# Mutating a nanobody against argininosuccinate lyase

The starting design is a nanobody modelled against argininosuccinate lyase from Alphaproteobacteria. Its CDR2 pairs with a target strand, while CDR3 lies against the neighbouring loop.

Target sequence, possibly a single domain: MKPLLTAAAAAAVFAFQAPAYAEDLQFQLINDSSADLVEFNVSSASSDSWESNLLEGGYLAPGYEIGVLIADGATTCVYDIRGSFSDGSEAEDYGLDLCEMGGYTFTD

Starting nanobody: EVQLVESGGGLVKPGGSLRLSCAASGFTISDYYIAWFRQAPGKEREFVSAINDKGQIMYARSVKGRFTISRDNAKNSLYLQMNSLRAEDTAVYYCAAIPDNGFNIDEDYYDYWGQGTLVTVSS

Backbone model:
Amino acid sequence: MKPLLTAAAAAAVFAFQAPAYAEDLQFQLINDSSADLVEFNVSSASSDSWESNLLEGGYLAPGYEIGVLIADGATTCVYDIRGSFSDGSEAEDYGLDLCEMGGYTFTD
Amino acid sequence: EVQLVESGGGLVKPGGSLRLSCAASGFTISDYYIAWFRQAPGKEREFVSAINDKGQIMYARSVKGRFTISRDNAKNSLYLQMNSLRAEDTAVYYCAAIPDNGFNIDEDYYDYWGQGTLVTVSS
Repeated sequence: MKPLLTAAAAAAVFAFQAPAYAEDLQFQLINDSSADLVEFNVSSASSDSWESNLLEGGYLAPGYEIGVLIADGATTCVYDIRGSFSDGSEAEDYGLDLCEMGGYTFTD
Repeated sequence: EVQLVESGGGLVKPGGSLRLSCAASGFTISDYYIAWFRQAPGKEREFVSAINDKGQIMYARSVKGRFTISRDNAKNSLYLQMNSLRAEDTAVYYCAAIPDNGFNIDEDYYDYWGQGTLVTVSS
């Protein structure tokens, strides 16, 4: 069984009220790993399927960061994420409160 | 005819600021992936920052927090605000564009290039 790569998430500060934030969700995606990130997908916590690739036809090389926009019309802050890398590895992380996080960082 | 023309380069002391401009003609800048590259003496050309048609922005981590990319669709122009300049930022800066691809740091991916503008950071 192949171990999954685990990404370190940026720390989020707790706020206990459902905030009235904008419908679109923006955060910074950082690649501190040793491989190109070639696909990045999200799924709202209530969804059974991955949304389309948020990198489109591009990639995020090691040492770069990109602003990611989730504009799927959902009102939730809680998402699962998946990153697929040029070396064939994948990393998944579940139940992330993306409204509270300033960014997400992939590491080796 | 597609043209990209860079301007705003010059000599600046470390810690200083410059704002580069890239005027585009022959296409609508908001329909393109537009990037800044730079080439230091004796080095390969490297990706600095880009903005896509949806307004997503990519930065090299080496310039994060010091450089800001923006565009003005009414003037059909791309800008690079460079603050806290360092000697290692000395380079010819190029504007480059491609109509419909995802972000790519490989210079060979870009179809259109300006002539470049020289930035020298020296005490």

Numbering runs sequentially along each chain, not by an antibody scheme. Binder Ile57 and Tyr59 form backbone hydrogen bonds with target Gly67 and Glu65, and binder Met58 and Ile105 cover hydrophobic side chains nearby. Salt bridges join binder Lys54 to target Glu56, and binder Arg61 and Lys64 to target Glu65.

The structures are computed rather than measured, so read every effect on binding as a prediction. Each step mutates the parent, the best design so far.

## Asn104Gly

What happens when CDR3 Asn104 becomes glycine? Predicted affinity falls. The asparagine rests against target Tyr59 and hydrogen-bonds to it, whereas the mutant cannot be placed reliably. Removing the side chain probably costs those contacts and loosens the loop.

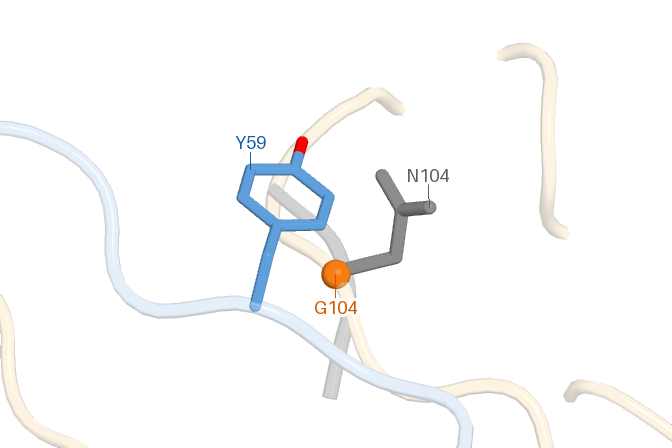
Asn104Gly beside target Tyr59, with the old side chain in gray, the new residue in orange and the target in blue. Only one of the repeated predictions is pictured each time, with dashes for its possible hydrogen bonds; the description keeps to bonds found in a majority of the models.

## Tyr33Leu/Ile57Leu/Ile105Met/Asp106Arg

How do these mutations across all three CDRs fare? They are predicted to destabilize the complex. In the parent, binder Tyr33 hydrogen-bonds to target Glu56, and binder Ile105 sits against target Tyr59, Ala61 and Tyr64. Leucine lacks tyrosine's hydroxyl and methionine is more flexible than isoleucine, but the mutant's position is uncertain and no single change can be blamed.

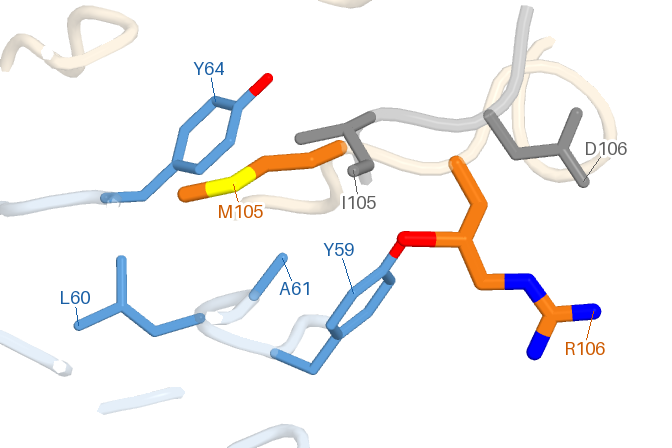
Ile105Met and Asp106Arg with target Tyr59, Leu60, Ala61 and Tyr64.

## Ile57Thr

Does threonine suit CDR2 position 57? Computed binding goes down, and no dependable pose emerges. Threonine could in principle keep isoleucine's backbone bond to target Gly67, so that contact does not explain the loss.

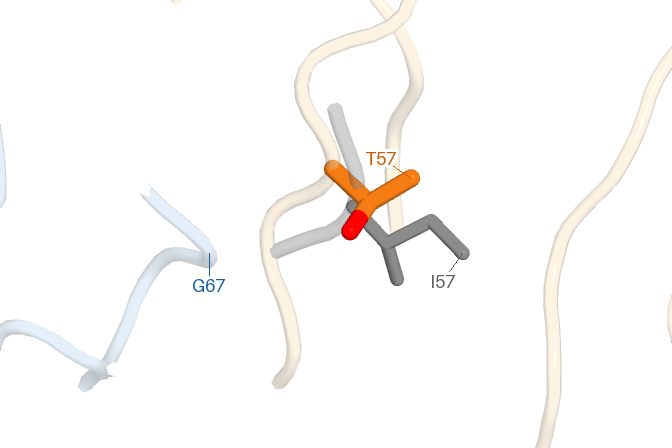
Ile57Thr beside target Gly67.

## Lys54Asn/Ile57His/Gly102His/Asn104Asp

What follows from changing CDR2 and CDR3 together in this way? The variant is predicted to bind worse, and its placement is unresolved. Asparagine cannot reproduce the salt bridge from binder Lys54 to target Glu56, and Asn104Asp adds negative charge near an acidic surface. Electrostatics may contribute, though the mutations are not separated.

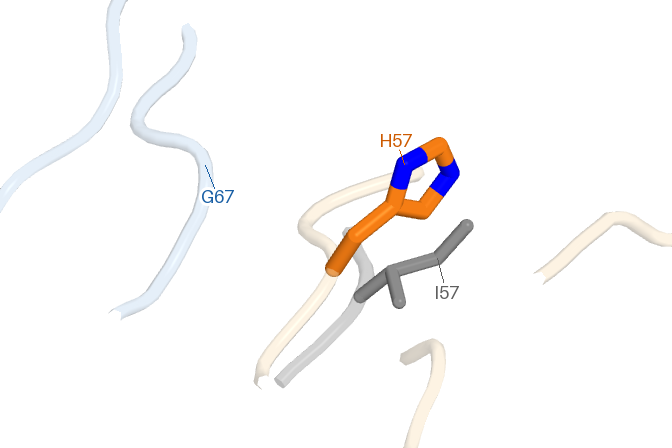
Ile57His beside target Gly67.

## Asp106Glu

Does a longer acid at CDR3 position 106 matter? Predicted affinity is essentially unchanged, and the starting design remains the parent. Both residues only graze target Tyr59, consistent with a peripheral site that tolerates a conservative swap.

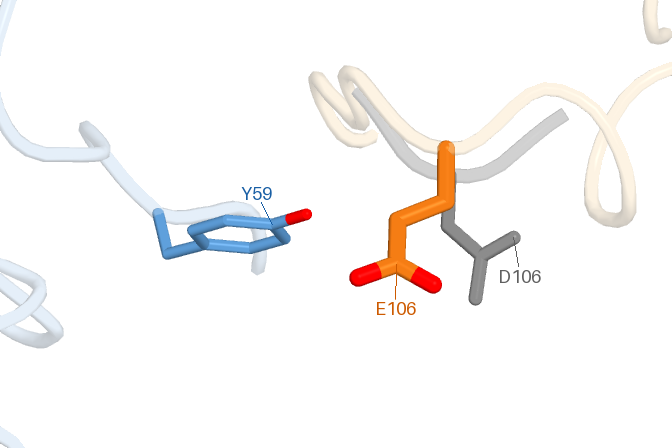
Asp106Glu near target Tyr59.

## Met58Leu

Can leucine stand in for CDR2 Met58? The modelled interface deteriorates. Methionine lies against target Leu60, Tyr64 and Ile66, while the leucine variant has no clear placement. Both are hydrophobic, so methionine's reach and unbranched shape probably matter.

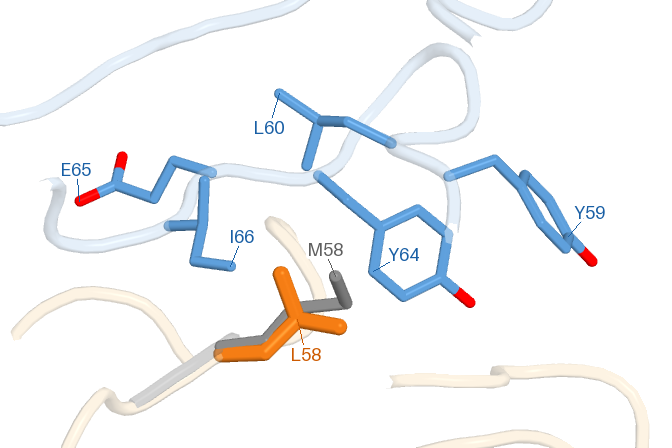
Met58Leu, laid onto the parent's pose, with target Leu60, Tyr64 and Ile66.

## Ser30Gly/Ile34Thr/Gln56Glu/Met58Glu

What do two CDR1 mutations and two CDR2 glutamates do? Predicted affinity falls sharply, leaving no trustworthy pose. In the parent, Ser30 and Ile34 make no lasting target contact, while Gln56 hydrogen-bonds to the backbone of target Gly67. Putting a charge into the hydrophobic site of binder Met58 is a plausible cause, but it is not tested alone.

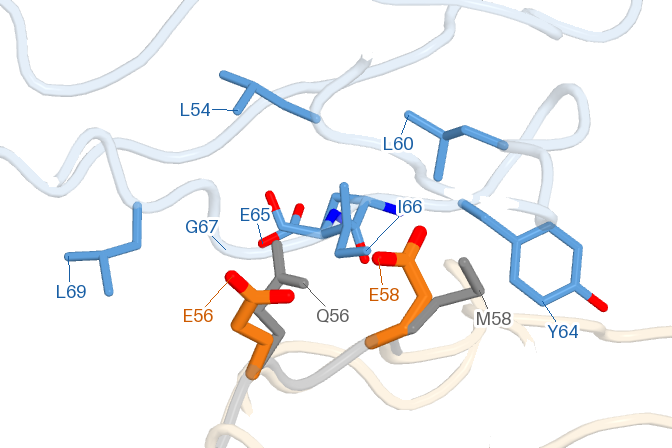
Met58Glu and Gln56Glu, laid onto the parent's pose, with target Leu60, Tyr64, Ile66 and Gly67.

## Gln56Glu/Met58Glu/Asp100Gly/Gly102Ala

What if the same glutamates accompany CDR3 mutations instead? Computed binding again drops steeply, with the pose undetermined. The parent's Asp100 has no stable contact, and its Gly102 only brushes the target. Suspicion falls on the shared glutamate pair, without distinguishing between the two.

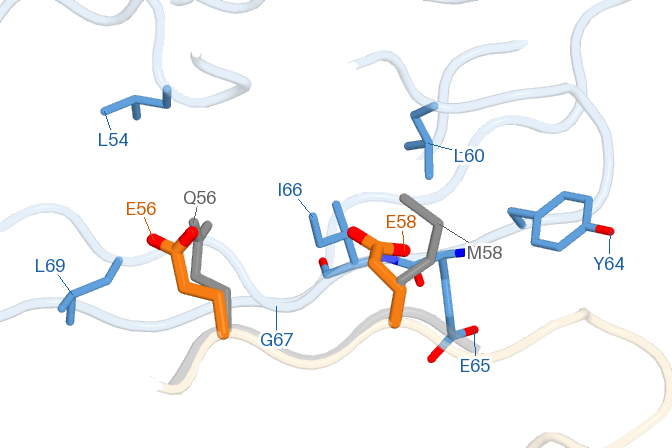
Met58Glu and Gln56Glu overlaid on the parent's pose, near target Leu60, Ile66, Gly67 and Leu69.

## Gln56Met/Gly102Asn/Asn104Met/Asp106Tyr

How does this mostly less polar set perform? It is predicted to bind worse, and its contacts cannot be assigned reliably. The methionines remove the amides through which binder Gln56 and Asn104 bond to target Gly67 and Tyr59, which may account for part of the decline.

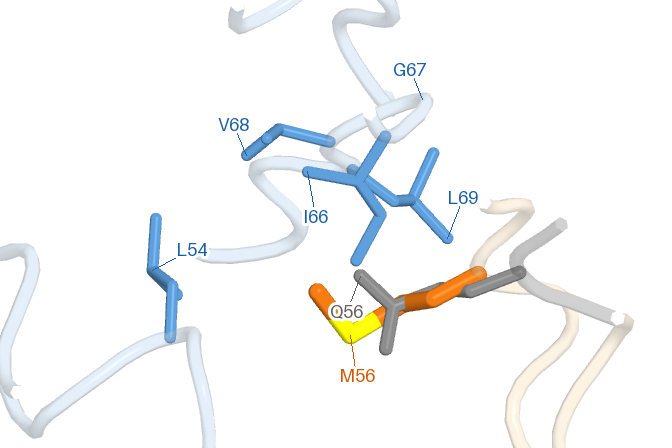
Gln56Met with target Leu54, Ile66, Gly67, Val68 and Leu69.

## Gly102Ala

What does alanine at CDR3 position 102 do by itself? Predicted affinity rises, and this variant becomes the parent. Glycine only skims target Gly57 and Gly58, whereas alanine settles against Gly57. Its methyl group probably fills space beside the exposed target backbone and may steady the binder loop. Any such benefit was evidently outweighed in the earlier combination.

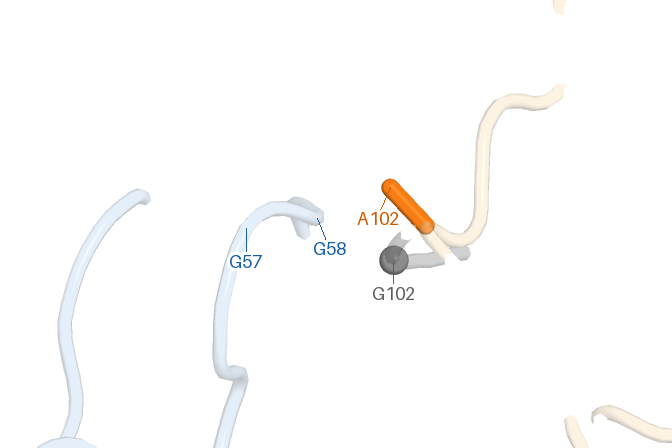
Gly102Ala beside target Gly57 and Gly58.

## Phe103Pro

How does proline compare with phenylalanine at the next CDR3 position? It is predicted to stabilize the complex greatly, and is carried forward with Gly102Ala.

In the parent, Phe103 touches target Ile66. Proline keeps that contact and restores a backbone hydrogen bond to target Tyr59 seen in the starting design. Binder Gln56 also gains packing against target Ile66, and the backbone of binder Asp106 bonds to target Tyr59. Because proline's ring restricts the backbone, it may hold CDR3 in a shape that matches the target loop.

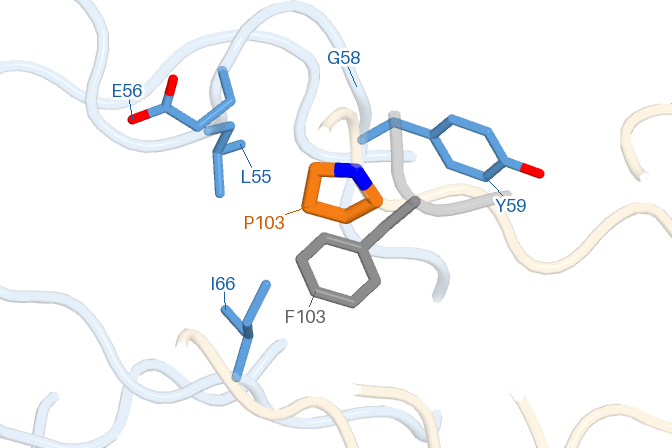
Phe103Pro with target Leu55, Gly58, Tyr59 and Ile66.

## Ile105Leu

Is leucine interchangeable with CDR3 Ile105? Computed binding goes down markedly. Isoleucine fits against target Tyr59, Ala61 and Tyr64, and its backbone bonds to that same Tyr59. The mutant finds no convincing pose. The two residues are isomers, so where the side chain branches appears to matter.

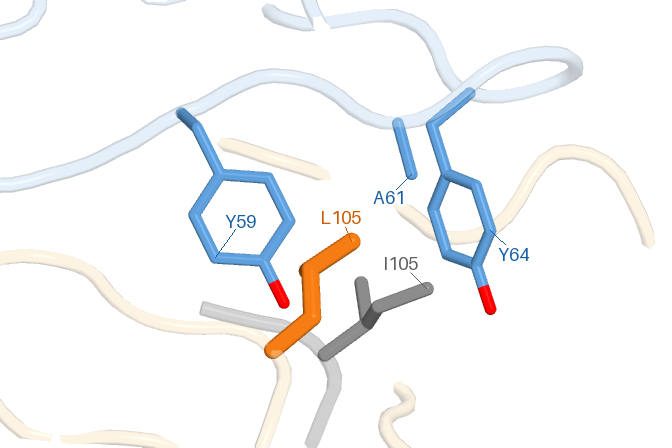
Ile105Leu with target Tyr59, Ala61 and Tyr64.

## Met58Trp

What does tryptophan bring to CDR2 position 58? The variant is predicted to bind far worse and cannot be positioned with confidence. The rigid ring is probably too bulky for methionine's place among target Leu60, Tyr64 and Ile66. Together with the leucine result, this suggests a need for a slender, flexible side chain.

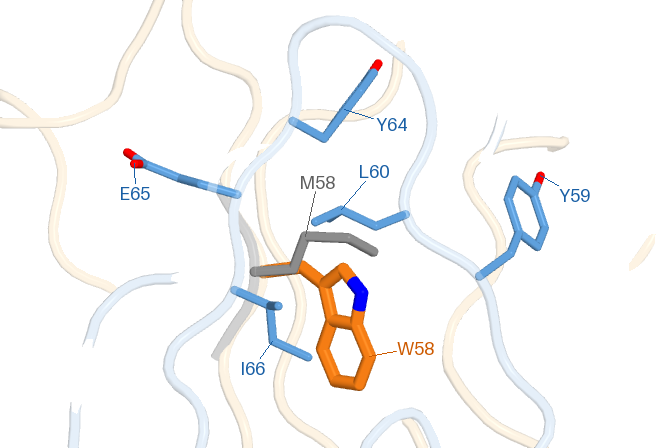
Met58Trp with target Leu60, Tyr64 and Ile66.

## Asp53Ser/Gln56Glu/Pro99Asp/Asp106Glu

What comes of rearranging the acidic residues in CDR2 and CDR3? The modelled interface improves, and all four mutations pass into the parent.

Binder Gln56 touches target Ile66 and bonds to the backbones of target Leu54 and Gly67. Its glutamate replacement instead lies along target Gly67, Val68 and Leu69, bonding to the Leu69 backbone, whose NH is a natural partner for a carboxylate. Binder Pro103 gains contact with target Leu55 and Gly58. In exchange, binder Met58 loses contact with target Tyr64, and binder residue 106 loses its bond to target Tyr59.

Binder positions 53 and 99 make no steady contact before or after, but could affect loop shape, so no mutation earns sole credit. The result does make Met58Glu the likelier culprit in the earlier glutamate pairs.

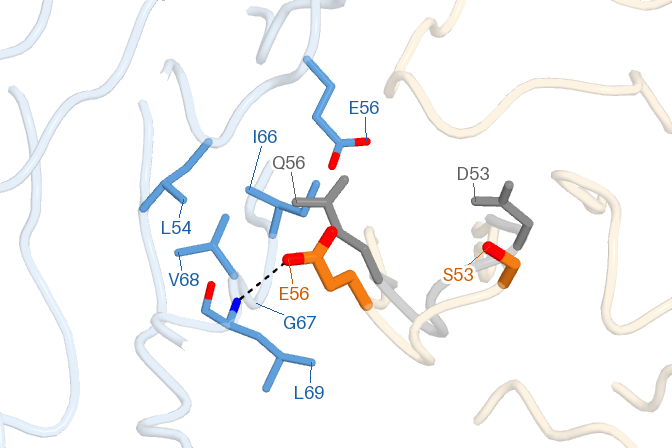
Gln56Glu and Asp53Ser with target Leu54, Ile66, Gly67, Val68 and Leu69.

## Ile57Phe/Tyr59Arg/Asn101Tyr/Pro103Thr

How does the new parent respond to these CDR2 and CDR3 mutations? Predicted affinity falls a long way. Both CDR2 positions keep their backbone bonds, binder Phe57 adds contact with target Gln28, and binder Arg59 forms a salt bridge with target Glu65. Binder residue 101 still only grazes target Glu56.

Binder Thr103, however, loses proline's packing against target Leu55, Gly58 and Ile66, although it bonds to the backbone of target Tyr59. That loss may outweigh the gains, but this step does not isolate it.

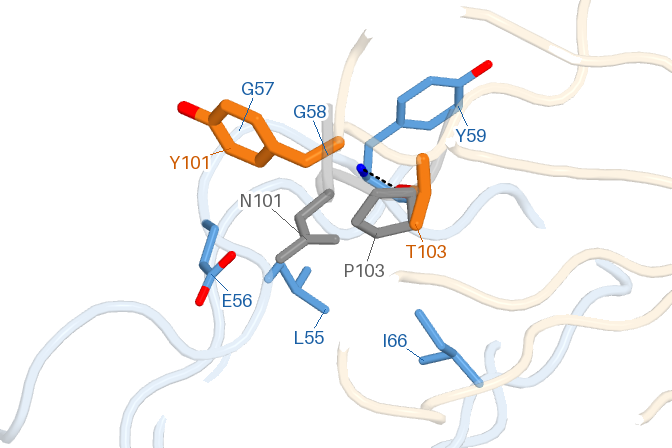
Pro103Thr and Asn101Tyr with target Leu55, Glu56, Gly58, Tyr59 and Ile66.

## Asn101Tyr

What does tyrosine at CDR3 position 101 do alone? It is predicted to destabilize the complex, so the parent stays. Asparagine hardly reaches target Glu56, while tyrosine presses against it. Shielding a carboxylate from water may be costly, but the contacts alone do not explain the decline.

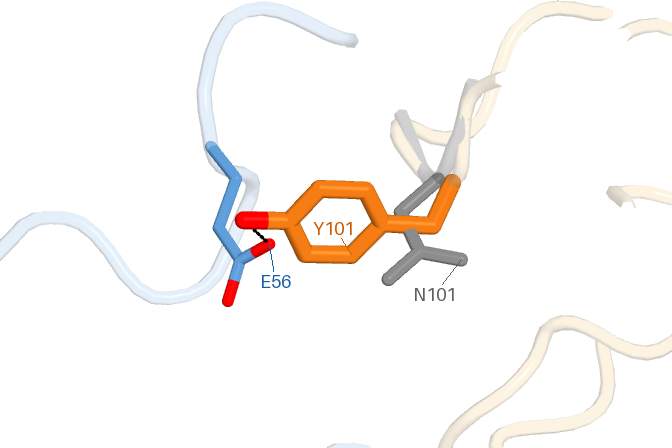
Asn101Tyr beside target Glu56.

## The resulting design

The best design carries Asp53Ser/Gln56Glu/Pro99Asp/Gly102Ala/Phe103Pro/Asp106Glu. It is predicted to bind far better than the start, with a confidently modelled interface.

Final sequence: EVQLVESGGGLVKPGGSLRLSCAASGFTISDYYIAWFRQAPGKEREFVSAINSKGEIMYARSVKGRFTISRDNAKNSLYLQMNSLRAEDTAVYYCAAIDDNAPNIEEDYYDYWGQGTLVTVSS

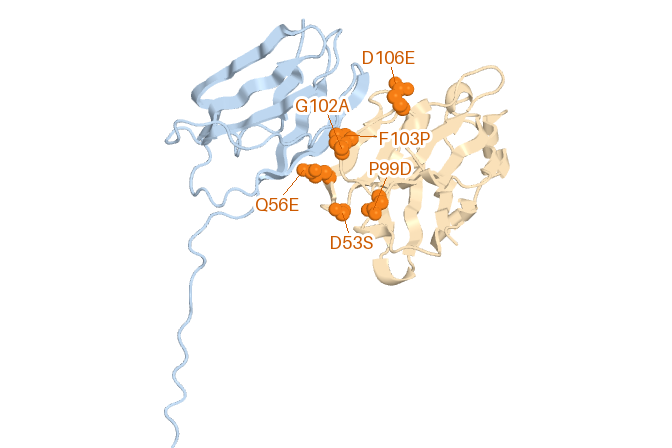
The final complex, with the target pale blue, the binder pale orange and side chains that differ from the start as orange spheres.

## What this target wants from a binder

The predictions favor backbone pairing from binder Ile57 and Tyr59 to the target strand, flanked by positive Lys54, Arg61 and Lys64 on the binder to meet target Glu56 and Glu65. The binder's own Glu56 reaches the backbone of target Leu69, though it is favored only as part of a combination.

At the hydrophobic centre, they favor flexible Met58 against target Leu60 and Ile66, and β-branched Ile105 against target Tyr59, Ala61 and Tyr64, with framework Phe47 and Ala60 also covering that Tyr64. Along the target loop, CDR3 does best with small Ala102, rigid Pro103 and hydrogen-bonding Asn104.

On the binder, the predictions argue against branching, bulk and probably charge at 58, threonine at 57, tyrosine at 101, glycine at 104 and leucine at 105. Matching the target's shape appears to matter more than simply adding contacts.